# Fitting a nanobody to a DUF5069 protein

The surface that this nanobody covers is mostly helical, with methionines and aromatic side chains set among polar ones and bordered by loops that carry charged residues. It belongs to a DUF5069 domain-containing protein from Planctomycetota.

Target sequence: MPRRQLRERFEALARTWRNECRFSSSMTEIAMHPAYQQIIGMGRDAVEFLLQELDRQPDHWFWALCAITGEDPVPPEDKGDLAAMAKVWLHWGKEHHYV

Starting nanobody: QVQLVESGGGSVQAGGSLRLSCAASGNISGILAMGWFRQGPGKEREGVASIVRRDGSTYYTDSVKGRFTISQDNAKNTIYLQMNSLKPEDTAMYFCAGFEGREDGGFLSLGRIYWGRGTQVTVSS

Structure prediction before any mutation:
């Protein structure tokens, strides 16, 4: 799939997820949402897009990144701190040439 | 560490049924949810169904709603996927996933995603 079509697919899924989860009080429901799961299914094609979203605004993309890459670069002391976790993943992305 | 072992894959004719199992072992106390992904020939991996261990809430992709049922037996640390009315489009390698995490006061603390090695499902017309 061409990169433009991949970006369009990612953006549509992310928009659906944001729209359907903005009133949810359950973080588990937010992460298990089918659109979120489909972003995981895009695999490594979605990694650059996820990292770009973290750079723009830290958000709940860390499960998707962990699931896709099989990596867990965030040290235990930073878990739960969205800004710190975003910085770790952006550094990881630069080292692995995704950004 | 968590290990996930899938079983129950095989070949069936369209309209048939299969039941997949995924047994979890190791330190599973931190696993919030488990689920099934699949990857068909030349396709991206896609989410199929998932279940939250504590309350049994289930989630399905639209293409399997009404045909597939995810369930759990927490005494055996096992999840199941009952696949009915199978179509050739369901042909894929099916992977079990375990989602490490904890919900704390409205936030979801992240952990690892554990993957099984997969079990093949082939549906012939």
């Amino acid at each position: 799939m061409p990169r433009r079509q991949l970006r369009e697919r990612f953006e549509a899924l992310a928009r659906t997820w944001r729209n359907e989860c903005r009133f949810s009080s359950s973080m588990t429901e937010i992460a298990m949402h089918p659109a979120y799961q489909q972003i995981i299914g895009m695999g490594r094609d979605a990694v650059e897009f996820l990292l770009q979203e973290l750079d723009r605004q830290p958000d709940h993309w860390f499960w998707a990144l962990c699931a896709i890459t099989g990596e867990d670069p965030v040290p235990p002391e930073d878990k739960g701190d969205l800004a710190a976790m975003a910085k770790v993943w952006l550094h990881w992305g630069k080292e692995h040439h995704y950004v | 560490q968590v290990q996930l072992v899938e079983s129950g894959g095989g070949s069936v004719q369209a309209g048939g049924s299969l039941r997949l199992s995924c047994a979890a072992s190791g330190n599973i106390s931190g696993i919030l949810a488990m689920g099934w992904f699949r990857q068909g020939p030349g396709k991206e991996r896609e989410g199929v169904a998932s279940i939250v261990r504590r309350d049994g809430s289930t989630y399905y992709t639209d293409s399997v709603k009404g045909r597939f049922t995810i369930s759990q037996d927490n005494a055996k640390n096992t999840i199941y996927l009952q696949m009915n009315s199978l179509k050739p489009e369901d042909t894929a390698m099916y992977f079990c996933a375990g989602f490490e995490g904890r919900e704390d006061g409205g936030f979801l603390s992240l952990g690892r995603i554990y993957w099984g090695r997969g079990t093949q499902v082939t549906v012939s017309s």

All structures and outcomes here come from comparing computer predictions of the complex, and none is measured. Each variant is judged against the parent sequence, meaning the best design up to that point. Residues are numbered sequentially along each chain, without an antibody numbering scheme.

## Across the three binding loops

What does Y59S do in CDR2, where the starting nanobody is too uncertainly placed to assign the tyrosine any contacts? Computed binding goes down. The variant has no reliable placement either, so contacts cannot explain the cost of removing the ring.

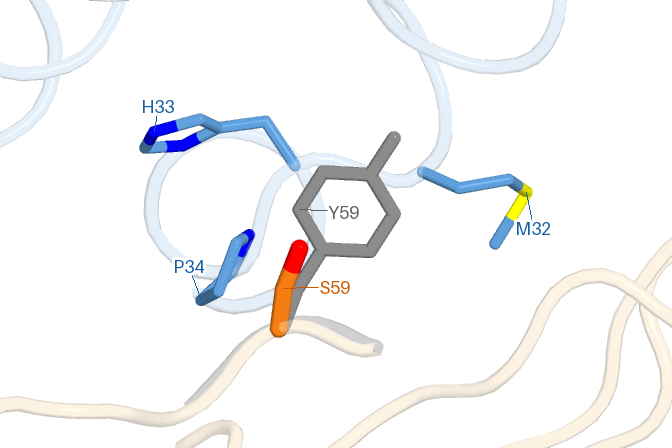
Y59S near target Met32, His33 and Pro34, with the parent laid onto the variant's pose, the old side chain gray, the new one orange and target residues blue. In every panel, a dashed line is a polar contact in that particular model; the text goes by what most predictions agree on, which may be fewer bonds.

How does A33N fare, putting an amide in place of a CDR1 alanine with no known partners? It comes out behind in the prediction. The complex remains uncertain, leaving the cause open.

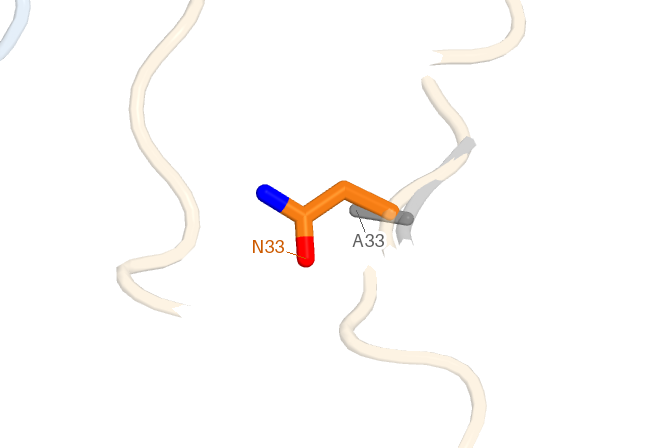
A33N, with the parent laid onto the variant's pose and no target residue near enough to draw.

What follows from F99R, which gives CDR3 a positive charge in place of a ring whose contacts are undefined? The variant is predicted to bind worse. Losing a hydrophobic surface may matter, but there is no dependable pose to check this against.

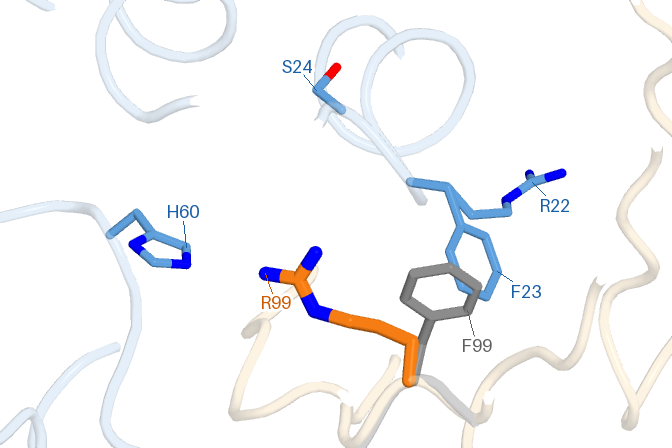
F99R near target Arg22, Phe23, Ser24 and His60, with the parent laid onto the variant's pose.

Binder Leu32 in CDR1 also lacks assignable contacts, so what happens when L32E makes it acidic? The substitution is predicted to weaken binding. The nanobody is still unsettled, and no particular interaction can be blamed.

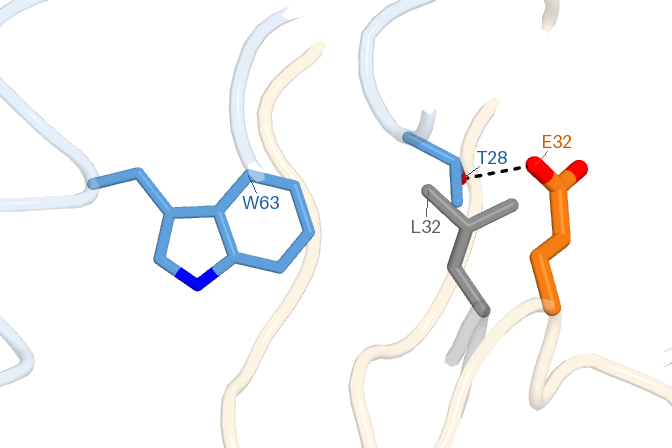
L32E beside target Thr28 and Trp63.

What about S50D, a carboxylate replacing a CDR2 serine whose partners are equally unclear? Computed binding falls, again without a trustworthy pose to say why. The starting nanobody remains the parent sequence.

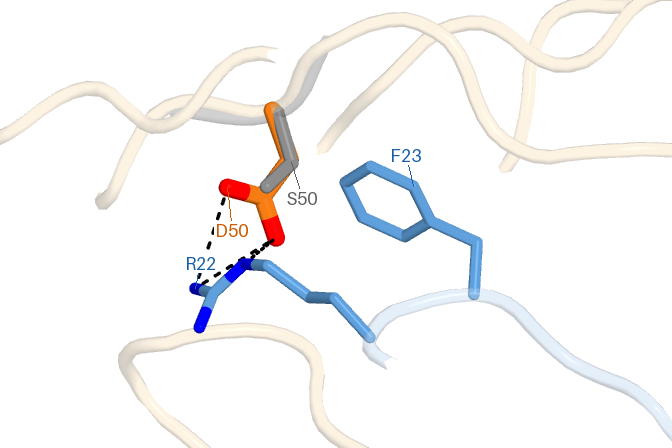
S50D near target Arg22 and Phe23, with the parent laid onto the variant's pose.

What is the effect of L110A, which shortens a CDR3 leucine with no established contacts? Computed binding goes up, and the substitution is carried forward. The nanobody now takes a defined position, with its Ala110 just grazing target Asp72. So faint a contact suggests that the benefit lies in removing obstructive bulk.

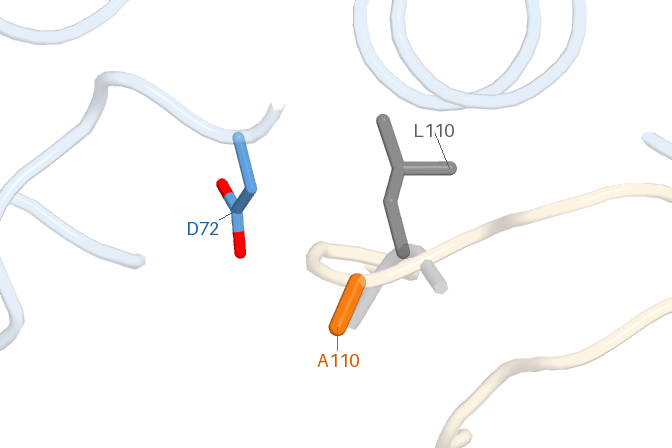
L110A near target Asp72, with the parent laid onto the variant's pose.

## Around target Met27, Met32 and Trp63

Binder Leu32 only brushes target Thr28, so how does L32F compare? It comes out ahead in the prediction and joins L110A in the parent sequence. Phe32 rests against target Thr28, Met32 and Trp63, while binder Glu44 gains contact with target Met42. The broad ring probably fills a largely nonpolar patch that leucine hardly reaches and glutamate would suit poorly.

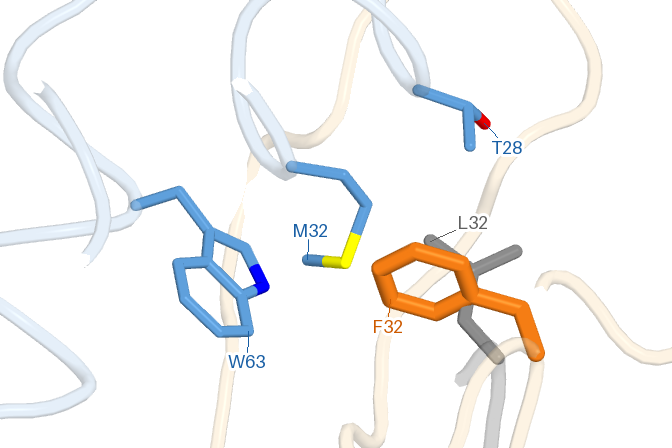
L32F among target Thr28, Met32 and Trp63.

What happens when G101Q adds a side chain to a CDR3 glycine that lightly touches target Trp63? Computed binding drops sharply. Gln101 finds no stable partner. Binder Arg45 and Ile113 gain contacts with target Gly41 and Ile40, respectively, but binder Glu44 leaves target Met42 and binder Leu108 leaves target Met27. The loop may need glycine's flexibility or small size to sit as it does.

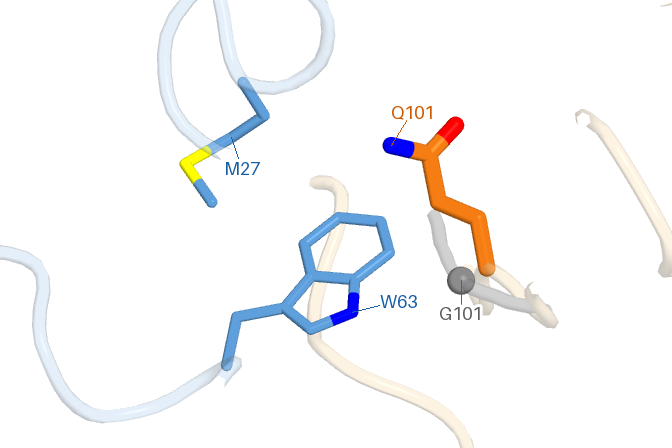
G101Q beside target Met27 and Trp63.

Binder Gly106 skims target Met27, and binder Leu108 lies against target Met27 and Trp63, so what does G106S/L108T do? It is predicted to bind much worse, and the nanobody loses its defined placement. Threonine may be too short and polar to stand in for leucine, although the two substitutions cannot be separated here.

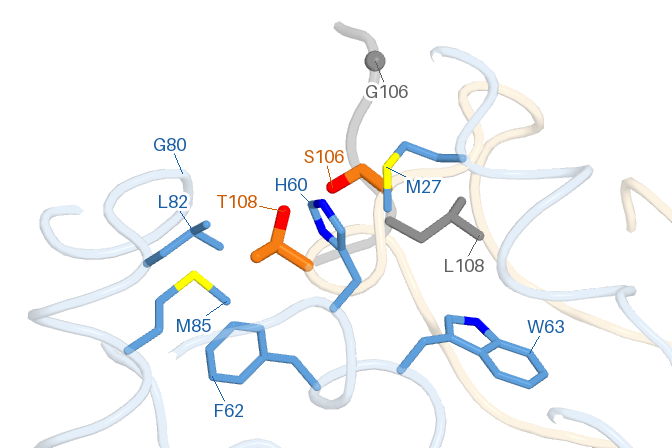
G106S/L108T laid onto the parent's pose, near target residues including Met27, His60, Trp63 and Leu82.

How does A33Y/S50I fare, enlarging two binder residues that each make marginal contact with target Met32? The pair comes out far behind in the prediction. No reliable pose survives, perhaps because of crowding by either side chain or both.

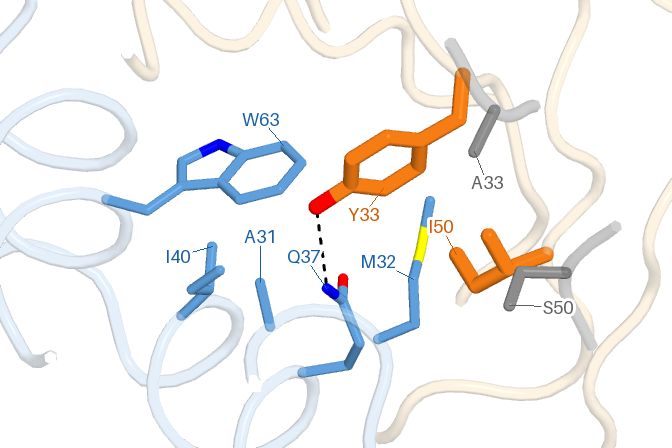
A33Y/S50I with target Ala31, Met32, Gln37, Ile40 and Trp63.

What does S50H do alone, replacing that same serine at the edge of target Met32? It is predicted to weaken binding greatly. His50 presses against target Gln37 and hydrogen-bonds to it, but binder Glu44 loses contact with target Met42. Accommodating the ring may shift the nanobody at a cost greater than the new bond repays.

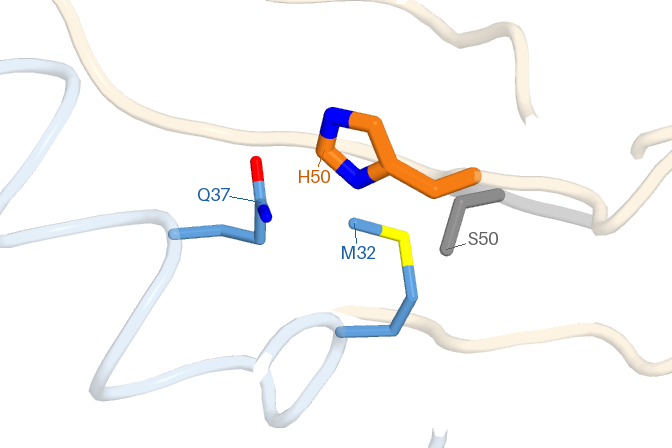
S50H beside target Met32 and Gln37.

## CDR3 and the target loop around Gly80

Given the faint contact between binder Gly106 and target Met27, what comes of G106E? Computed binding goes down. Glu106 only grazes target Met27, His60 and Gly80, so it probably gives up backbone freedom for little return.

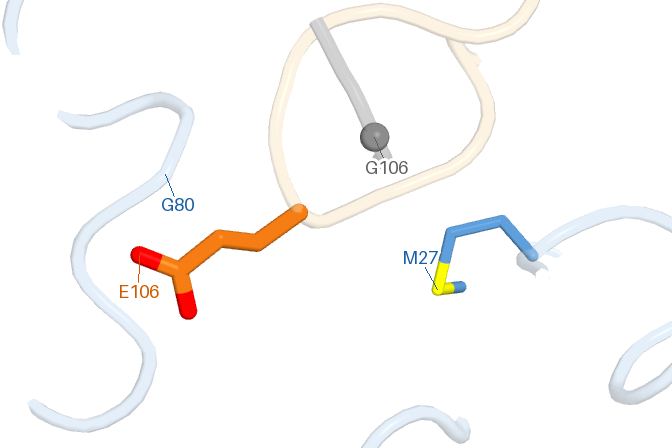
G106E near target Met27 and Gly80.

Binder Glu103 brushes target Thr28, while binder Phe107 sits against target His60 and Leu82, so how does E103W/F107L compare? It is predicted to bind much better, and both substitutions enter the parent sequence. Trp103 touches target Met27 and Thr28 only lightly, whereas Leu107 nestles against target Gly80, Leu82 and Met85. Binder Asp104 now meets target Lys79 and binder Ser109 meets target Met85, although binder Arg102 brings a second positive charge near that lysine. CDR3 seems to settle more snugly, but neither substitution can be credited alone.

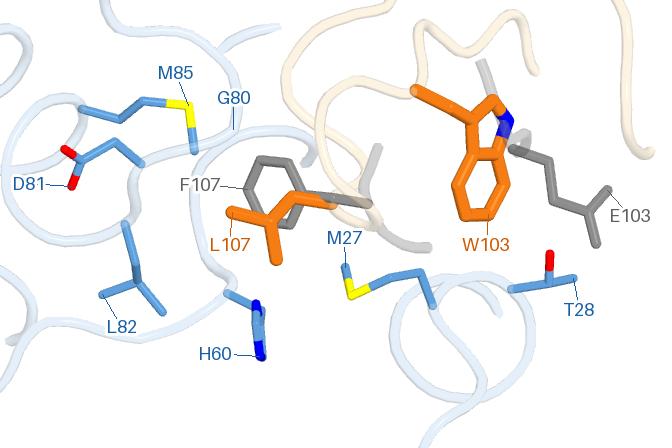
E103W/F107L with target residues including Met27, Thr28, Gly80, Leu82 and Met85.

## The target surface from Met27 to Gln37

What results from F99H/L108I, where binder Phe99 contacts target Met32, Gln37 and Trp63, and binder Leu108 contacts target Met27 and Trp63? Computed binding falls steeply. His99 keeps only a light touch on target Met32 and Gln37, and Ile108 has no steady partner. Binder Ala33 and Phe37 gain packing, but binder Phe32, Glu100 and Asp104 lose interactions with target Thr28, Trp63 and Lys79, respectively. Binder Glu44 also approaches the similarly charged target Asp45. Together, a more polar ring and a differently branched chain probably disturb the hydrophobic center.

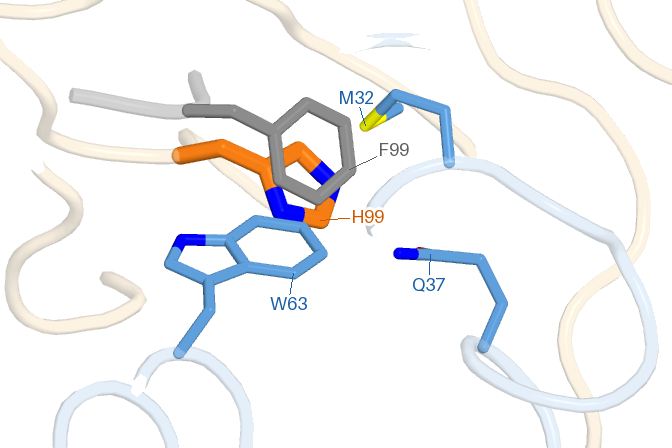
The F99H substitution beside target Met32, Gln37 and Trp63.

With binder Ser50 still just reaching target Met32, what does S50E do in this parent sequence? The variant lands far behind in the prediction and has no dependable pose. Aspartate, isoleucine, histidine and glutamate differ in chemistry but are all larger than serine, which suggests limited room here.

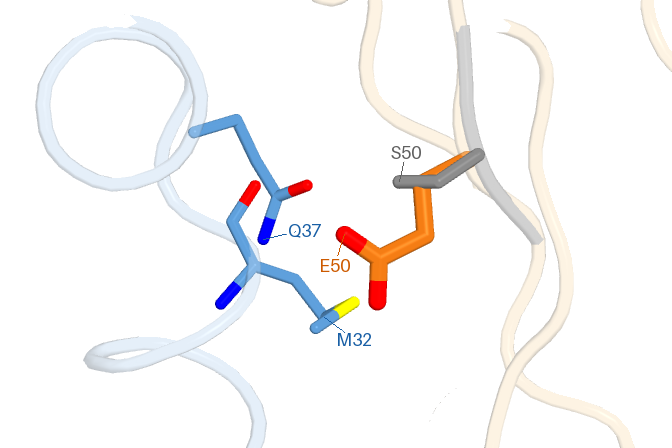
S50E laid onto the parent's pose, near target Met32 and Gln37.

How does G106N fare, placing a neutral amide where glycine skims target Met27? It is predicted to bind far worse. Asn106 nevertheless packs against target Ser26 and Met27, and hydrogen-bonds to Ser26, Thr28 and the backbone of Met27 and Thr28. Elsewhere, binder Glu44 loses its packing with target Arg9 and nears target Asp45, while binder Ser109 parts from target Lys79. As with the other replacements for this glycine, an altered loop shape may be the cost.

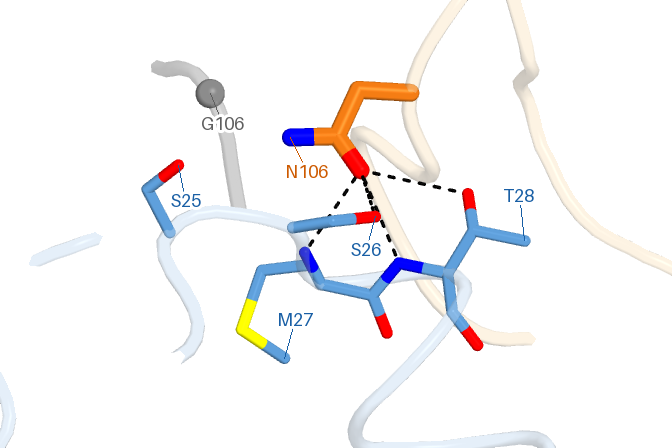
G106N near target Ser25, Ser26, Met27 and Thr28, with the parent laid onto the variant's pose.

What happens when F99W enlarges the binder ring lying against target Met32, Gln37 and Trp63? Computed binding goes down by a wide margin. Trp99 keeps those partners and adds a hydrogen bond to Gln37, and binder Ala33 gains contact with target Met32. Binder Arg102 moves away from target Lys79, but binder Glu44 loses its packing with target Arg9 and Met42. The larger ring may tilt the framework away from the target.

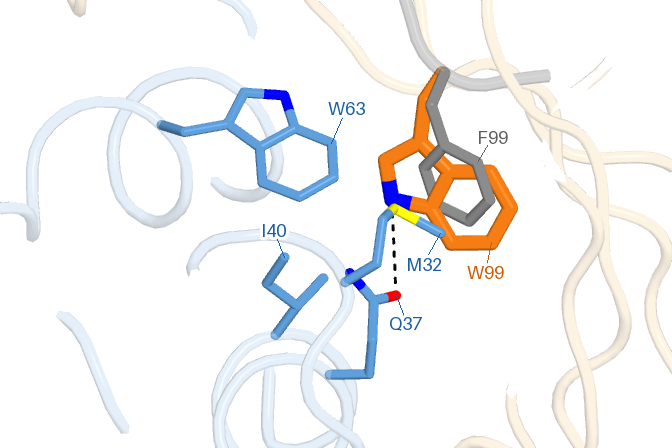
F99W among target Met32, Gln37, Ile40 and Trp63.

## The whole interface

The best design overall is L32F/E103W/F107L/L110A. It has a confidently modelled interface and is predicted to bind far better than the starting nanobody.

Final sequence: QVQLVESGGGSVQAGGSLRLSCAASGNISGIFAMGWFRQGPGKEREGVASIVRRDGSTYYTDSVKGRFTISQDNAKNTIYLQMNSLKPEDTAMYFCAGFEGRWDGGLLSAGRIYWGRGTQVTVSS

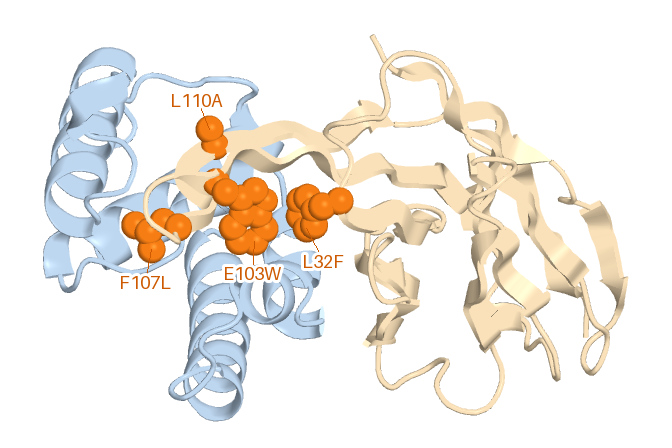
The final complex, with the target pale blue, the binder pale orange and the side chains changed by L32F/E103W/F107L/L110A as orange spheres.

The predictions favor a closely fitted hydrophobic center over target Met27, Met32 and Trp63, built from phenylalanines at binder positions 32 and 99 and leucine at 108. Binder Val52, Tyr59 and Ile113 extend the packing, and Glu100 makes a backbone hydrogen bond to target Trp63. Toward target Lys79, Leu82 and Met85, they favor binder Leu107, tested only together with Trp103, supported by Asp104 and Ser109.

The framework contributes too. Its Phe37 lies against target Gln37 and Ile40, its Glu44 forms a salt bridge with target Arg9 and rests on target Met42, and its Gly47 and Thr61 hydrogen-bond to target Gln38.

Around these contacts, the predictions prefer small binder residues: alanine at 33 and 110, serine at 50, and glycine at 101 and 106. They disfavor the charges tried at 32, 50, 99 and 106, a larger ring at 99, and new hydrogen bonds that come at the expense of packing elsewhere.